# Fitting a nanobody to a DUF177 domain-containing protein

This site on a DUF177 domain-containing protein mixes nonpolar side chains with charged ones, mostly acidic, across helix, strand and loop. A binder has to cover the greasy surface without stripping water from charges that it cannot pair.

Target sequence: MKIPFSKINTKEYPFKLNLENIIFEGNLVKINPKLVKINAIMQGFIYRPCDSCGTELELEIKENLELFASDGIFKDEANELSNTIEFFDGHIDLIEVAISELEAYLSDYFYCINCNN

Starting nanobody (VHH) sequence: QVQLVESGGALVQPGGSLRLSCAASGFYFSLYDMRWYRQAPGKEREWVAAILARGRGPTYEDSVKGRFTISRDDARNTVYLQMNSLKPEDTAVYYCAAHHGLKFFDPRRVDDNDHWGQGTQVTVSS

Backbone model:
């Protein structure tokens, strides 16, 4: 799902994605000529083996996300926006945003009740 | 278009080593668990090793533990199987498979993989 930067203005632009059992939904709003704010929630269930014993875990995701999309190179002069994603084709790729957040989540360790005493 | 392409299969002597590679394209590799299976002549396809999305939790079938090492390189969209101390019973076609990391995890199941490679032949013989 790619949305042109030119379609996004100061009114909220809603979006919803489904990735397996995960819903990624929220809105886009223009902050300045190059920058769009992404307010979203990522929620659903994933299944991972326990990182200690391998027992199947059902894990609930419910994450509130505040991200920024930049139309081209973004200079953070104040070094205050560490959660900015740059796009170079004039479009925001919301699937790439969702994948980036899922990659970060999947980098954590997960333990069952028996291993998390 | 999704592709998994295995390479590195060869004829080796008992006690030898071999490194298999599986190059992936057409899907978001970083979100997938990667698995190796093998099928010997006249036998059913069996699980060998698995590595979770983001390179965590390597697991192995008991007969290959300590001899085989699975690893992944997400920058190259490639999974590897390093096979050491090879035995004649390791002779098989080796298959790479991908399983979406958000779905139910059981590598012993052959029917829950989303994508399969075409296989590479490994032969361990004198």
């Amino acid at each position: 799902m790619k949305i042109p930067f030119s379609k996004i203005n100061t009114k909220e632009y809603p979006f919803k994605l489904n990735l397996e059992n995960i819903i990624f939904e929220g809105n886009l709003v223009k902050i300045n000529p190059k920058l769009v704010k992404i307010n979203a929630i990522m929620q659903g269930f994933i299944y991972r083996p326990c990182d200690s014993c391998g027992t199947e875990l059902e894990l609930e995701i419910k994450e509130n996300l505040e991200l920024f999309a930049s139309d081209g190179i973004f200079k953070d002069e104040a070094n205050e926006l560490s959660n900015t994603i740059e796009f170079f084709d004039g479009h925001i790729d919301l699937i790439e945003v969702a994948i980036s957040e899922l990659e970060a989540y999947l980098s954590d360790y997960f333990y069952c009740i028996n291993c998390n005493n | 278009q999704v592709q998994l392409v295995e390479s590195g299969g060869a004829l080796v002597q008992p006690g030898g080593s071999l490194r298999l590679s599986c190059a992936a394209s057409g899907f978001y590799f970083s979100l997938y668990d990667m698995r190796w299976y093998r099928q010997a002549p006249g036998k059913e396809r069996e699980w060998v090793a698995a590595i979770l999305a983001r390179g965590r939790g390597p697991t192995y079938e008991d007969s290959v533990k300590g001899r085989f090492t699975i690893s992944r390189d997400d920058a190259r969209n490639t999974v590897y199987l390093q096979m050491n101390s090879l035995k004649p019973e390791d002779t098989a076609v080796y298959y790479c498979a991908a399983h979406h990391g958000l779905k139910f995890f059981d590598p012993r199941r052959v029917d829950d993989n989303d994508h399969w490679g075409q296989g590479t032949q490994v032969t361990v013989s004198s």

Every structure and binding outcome here is a computed prediction, not a measurement. Numbering is sequential along each chain and follows no antibody scheme. Each variant is built on the running best and compared with it.

## CDR3 and the target's strands

F104R and F105H, made together in CDR3, likely make the nanobody a far tighter binder than the start, by prediction. The starting design has no reliable pose, so its phenylalanines have no contacts to compare. The binder's new Arg104 rests against target Tyr47, while its His105 meets target Pro49 and hydrogen-bonds to target Glu56 through both backbone and side chain.

Polar groups plausibly suit this partly charged surface better than phenyl rings do, although neither substitution can take the credit alone. Both are carried forward.

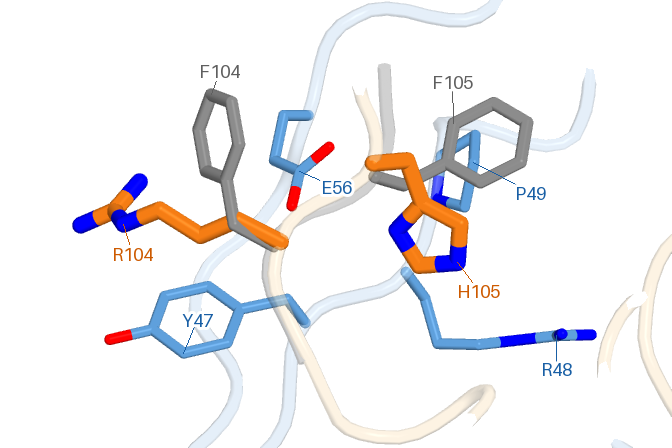
F104R and F105H near target Tyr47, Arg48, Pro49 and Glu56, with old side chains gray, new ones orange and target residues blue. Dashes in these pictures mark polar contacts in a single prediction; only those that persist from model to model count as bonds in the text.

In the model, G101Y in CDR3 renders the binder far less sticky toward the target. The binder's Gly101 only grazes target Tyr47, and with tyrosine there the complex cannot be placed with confidence. The ring may not fit, or the loop may need a backbone shape that glycine adopts easily. Glycine stays.

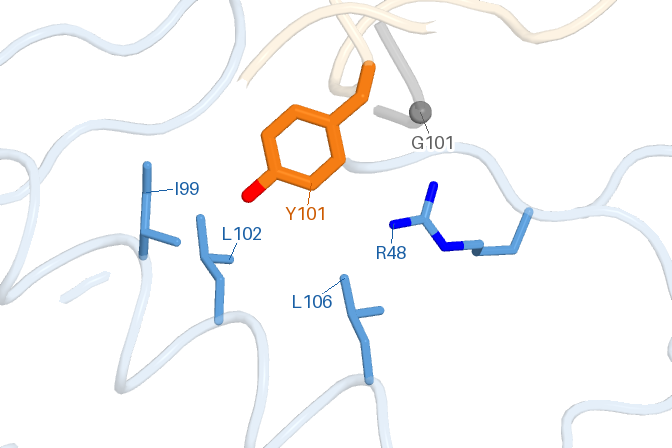
G101Y with target Arg48, Ile99, Leu102 and Leu106.

L52Q in CDR2 with L102M in CDR3 may render the binder far less potent at binding, as predicted against the running best. The binder's Leu52 lies against target Pro49. Its Leu102 contacts target Glu20, Ile46 and Leu106 and shares a backbone-to-backbone hydrogen bond with target Tyr47.

The variant has no dependable pose and is set aside. Glutamine brings a polar amide to a nonpolar contact, and methionine replaces a branched side chain with a more flexible one; either could be responsible.

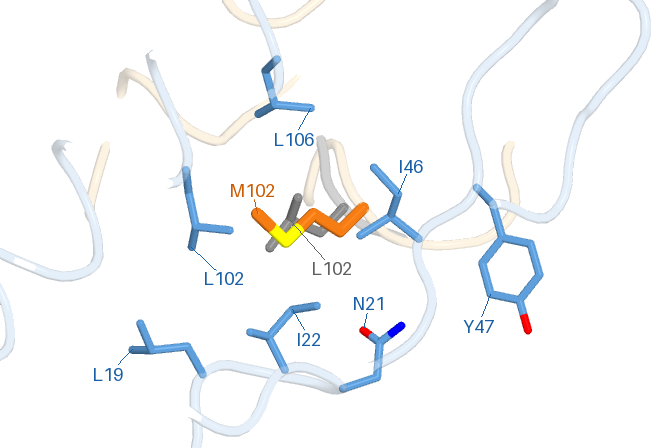
The binder's L102M with target Leu19, Ile46, Tyr47, Leu102 and Leu106.

R104I in CDR3 is predicted to make the nanobody a far looser binder. Its Arg104 lies on target Tyr47, whereas the isoleucine variant finds no convincing placement. Arginine's reach and flat, charged end may suit the aromatic ring in a way that a short, branched hydrocarbon cannot. Arginine is retained.

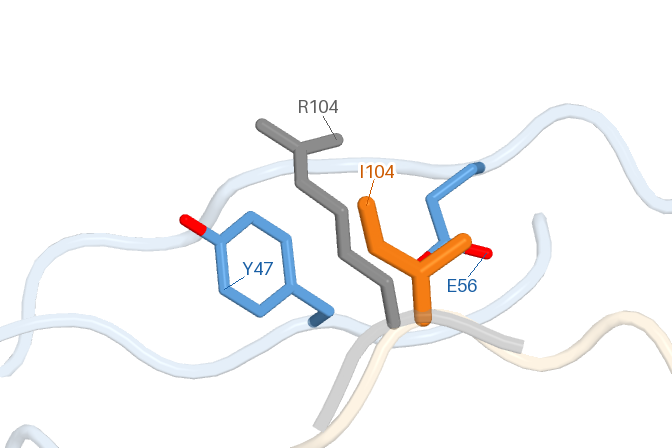
R104I laid onto the earlier design's pose, beside target Tyr47 and Glu56.

As modelled, H105K at the next CDR3 position leaves the binder far less sticky. Histidine touches target Pro49 and hydrogen-bonds to target Glu56, but with lysine the pose becomes uncertain. Lysine looks like a natural partner for glutamate, so the result suggests that ring shape and hydrogen-bond geometry matter more here than positive charge. Histidine stays.

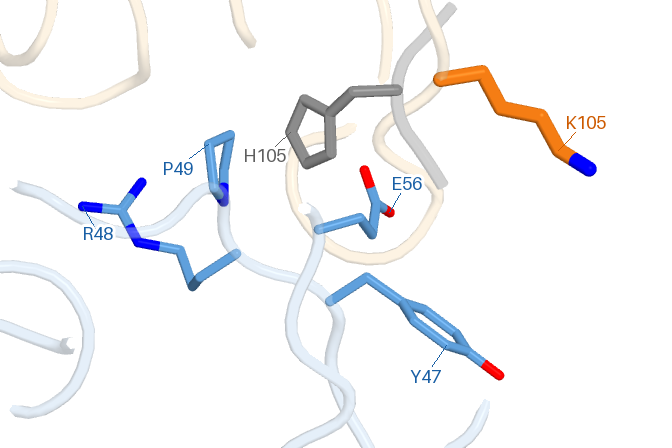
H105K laid onto the earlier design's pose, beside target Tyr47, Arg48, Pro49 and Glu56.

## CDR2 and CDR1 along the helix

R54L in CDR2 may render the binder more potent at binding, according to the prediction. Both side chains sit against Glu103 and Leu106 of the target helix, although leucine gives up arginine's hydrogen bond to target Ser107. Leucine probably covers this patch without the cost of partly burying a charge.

CDR1 contacts also shift and may contribute. The binder's Tyr28 gains packing against target Asp93 and Glu96 and a hydrogen bond to that aspartate, while its Ser30 leaves target Glu103 and its Leu31 leaves target Leu102. R54L joins the running best.

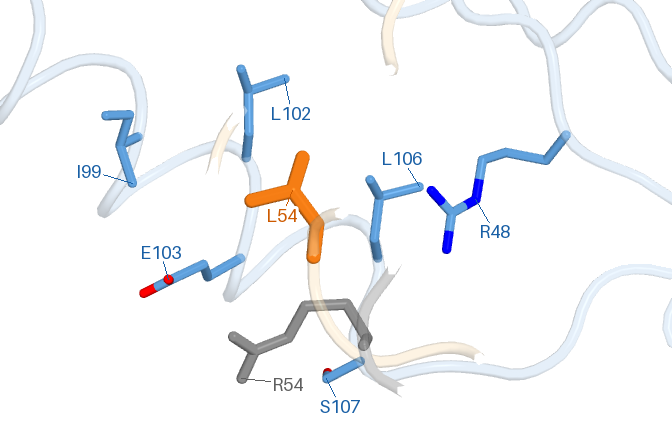
R54L with target Ile99, Leu102, Glu103, Leu106 and Ser107.

R56P in CDR2 is expected to make a looser binder. The binder's Arg56 has mixed surroundings: it presses against the like-charged target Arg48, but forms a salt bridge with target Asp51 and hydrogen bonds to the backbone of target Leu106 and Asp108. Proline merely rests against target Arg48 and Asp51.

Elsewhere, binder Ala53 loses its backbone hydrogen bond to target Arg48, and binder Tyr28 loses contact with target Glu96. Proline's rigid backbone may distort the loop, and the substitution is dropped.

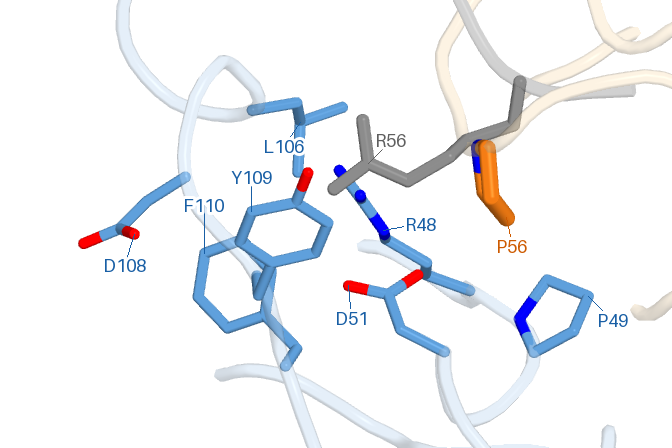
R56P with target Arg48, Asp51, Leu106 and Asp108.

Y28M in CDR1 with H100K in CDR3 renders the modelled binder far less sticky. The binder's Tyr28 hydrogen-bonds to target Asp93 and spreads over target Ile95, Glu96 and Ile99, while its His100 touches target Glu20. No trustworthy pose remains after the change. Methionine lacks tyrosine's ring and hydroxyl, which is a plausible cause, but its effect cannot be separated from the lysine's. Neither is kept.

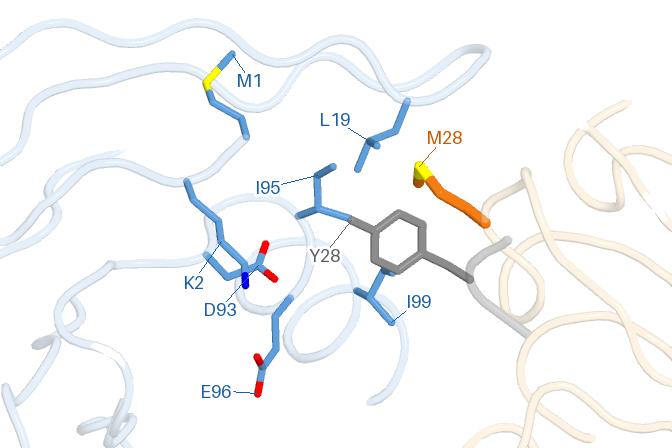
Y28M with target Asp93, Ile95, Glu96 and Ile99.

## The target's Glu20 loop

K103L in CDR3 may leave the binder far less potent in predicted binding. Lysine and leucine both contact target Glu20. Nearby, binder Leu102 loses its contact with that glutamate, and binder Arg104 gains one with target Glu56. Removing a positive charge beside an acid may be costly, though these modest contact changes do not explain so large a drop. Lysine stays.

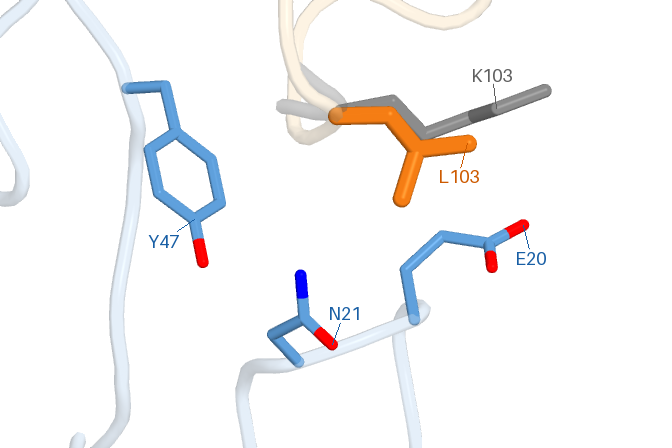
K103L with target Glu20, Asn21 and Tyr47.

## The helix face and target Arg48

Y28T in CDR1 with L54V in CDR2 likely makes a far looser binder, by prediction. Threonine keeps only target Ile99 from tyrosine's broad footprint, while valine, like leucine, reaches target Glu103 and Leu106. Binder Arg56 also stops packing against target Arg48, and binder Leu102 leaves target Leu19.

A new hydrogen bond from binder Ser30 to target Glu103 and a salt bridge from binder Arg104 to target Glu56 do not compensate. The contacts point toward the missing tyrosine, but valine may share the blame. The pair is discarded.

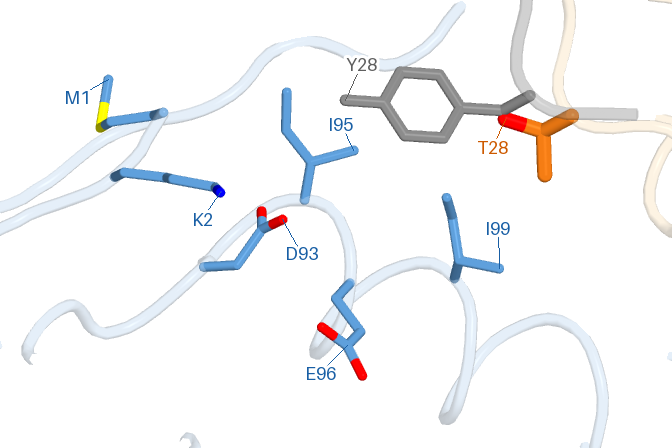
Y28T with target Asp93, Ile95, Glu96 and Ile99.

In the model, A53G in CDR2 renders the binder about as sticky as before. Either residue hydrogen-bonds to target Arg48 through its backbone, which probably explains why the methyl group is dispensable. Binder Arg104 gains a salt bridge with target Glu56, while binder Leu102 leaves target Ile46 and the binder's framework Asp74 nears the like-charged target Glu103. With no clear gain, alanine stays.

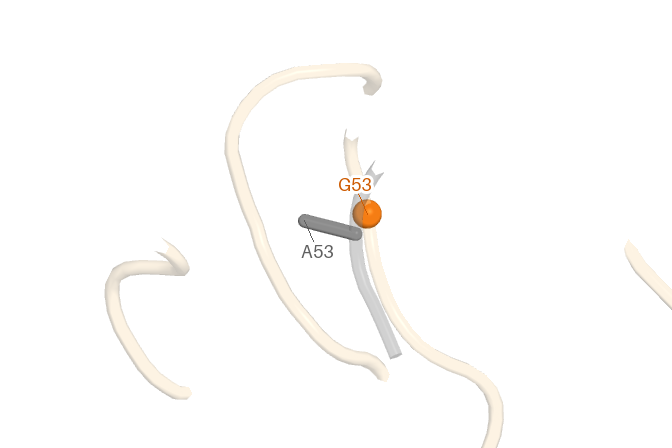
A53G, with no target residue close enough to be drawn.

L54F in CDR2 may leave the binder about equally potent in predicted binding. Phenylalanine keeps leucine's contacts with target Glu103 and Leu106 and adds target Leu102. Binder Ser30 also reaches target Ile99, and binder Arg104 pairs with target Glu56. The patch seems to accept a larger nonpolar group without rewarding it, so leucine remains.

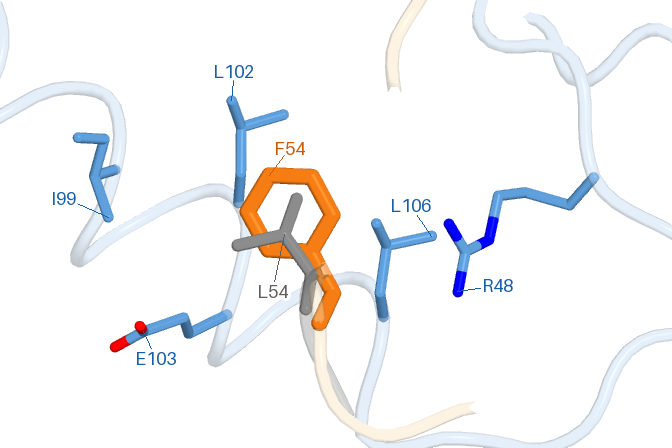
L54F with target Ile99, Leu102, Glu103 and Leu106.

## The start of CDR3

H100I is predicted to make a far looser binder than the running best. Isoleucine touches target Glu20 as histidine does, and binder Arg104 gains a salt bridge to target Glu56, so the contacts do not explain the loss. One possibility is that a hydrocarbon shields the glutamate from water without offering it a polar partner. Histidine is retained.

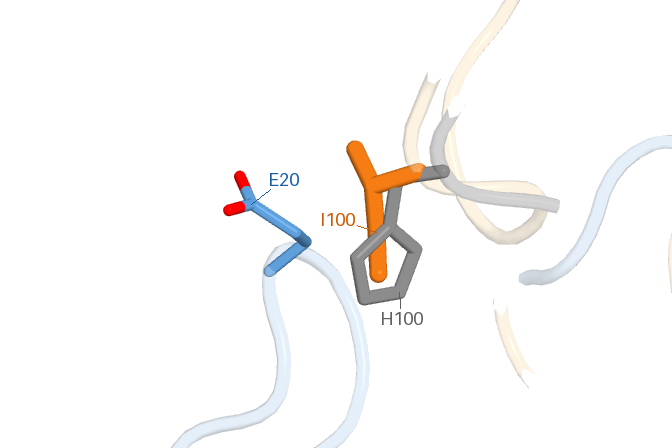
H100I beside target Glu20.

As computed, H100N with G101L renders the binder less sticky. Asparagine only brushes target Glu20, where histidine packs, and leucine trades glycine's faint contact with target Tyr47 for packing against target Ile46. Binder Ser30 gains target Ile99, but binder Leu102 loses target Leu102, and binder Arg56 parts from target Arg48. The loops may be shifting in response to either substitution, and neither is carried forward.

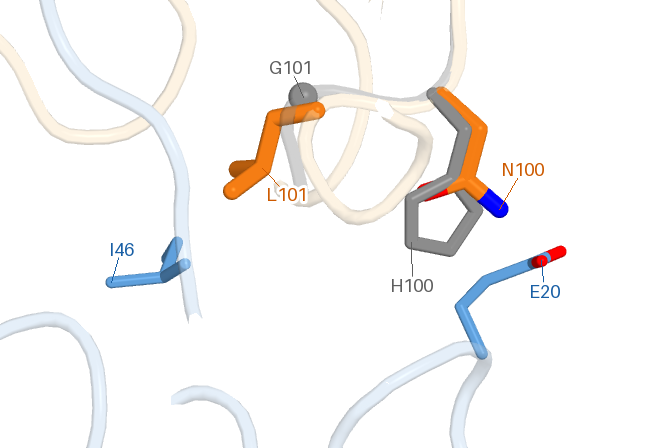
H100N and G101L with target Glu20 and Ile46.

## CDR2 beside target Arg48

R56G may render the binder more potent in predicted binding than the running best. Glycine scarcely reaches target Arg48. It gives up arginine's salt bridge to target Asp51 and hydrogen bonds to the target backbone, but also removes the close approach of like charges. Binder Leu54 gains a backbone hydrogen bond to target Arg48, and both it and binder Ser30 now touch target Ile99.

Proline also removes the charge yet fares worse, so relief of repulsion is unlikely to be the whole reason. Glycine's flexibility may let the loop settle against the target. The substitution is kept.

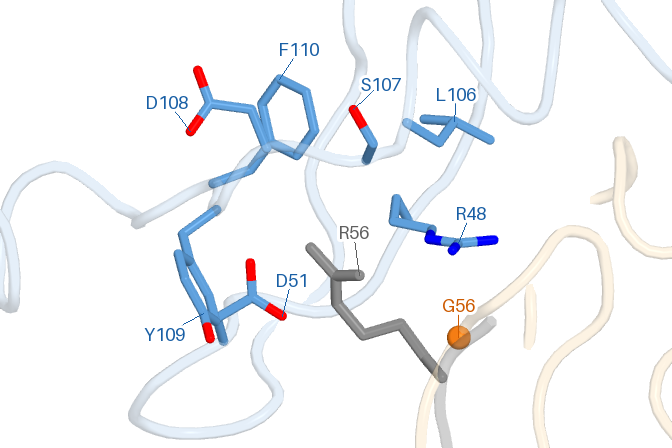
R56G with target Arg48, Asp51, Leu106 and Asp108.

## The whole interface

The best design overall carries R54L, R56G, F104R and F105H. Its modelled interface is confident, and it is predicted to bind far better than the start.

Final sequence: QVQLVESGGALVQPGGSLRLSCAASGFYFSLYDMRWYRQAPGKEREWVAAILALGGGPTYEDSVKGRFTISRDDARNTVYLQMNSLKPEDTAVYYCAAHHGLKRHDPRRVDDNDHWGQGTQVTVSS

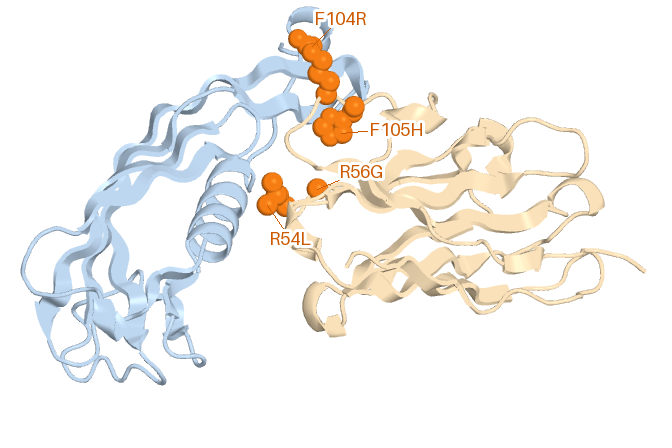
The final complex, with the target pale blue, the binder pale orange and the side chains that differ from the start as orange spheres.

Along the target helix, the predictions favor a binder with tyrosine at 28, combining broad packing with a hydrogen bond, and a nonpolar leucine or phenylalanine at 54. Near target Arg48, they favor backbone hydrogen bonds from CDR2, with alanine or glycine at 53 and glycine at 56.

In CDR3, they favor binder Arg104 against target Tyr47, binder His105 bonded to target Glu56, and the binder's polar His100 and Lys103 beside target Glu20. The binder's Leu52 and Leu102 supply nonpolar packing, although the evidence for them, as for its Tyr28, comes from paired substitutions.

The predictions disfavor proline at binder position 56, bulk at 101, lysine at 105, and branched hydrocarbons at 100, 103 or 104. They also give little reason to chase salt bridges, since none of the variants that gain one with target Glu56 improves on the running best.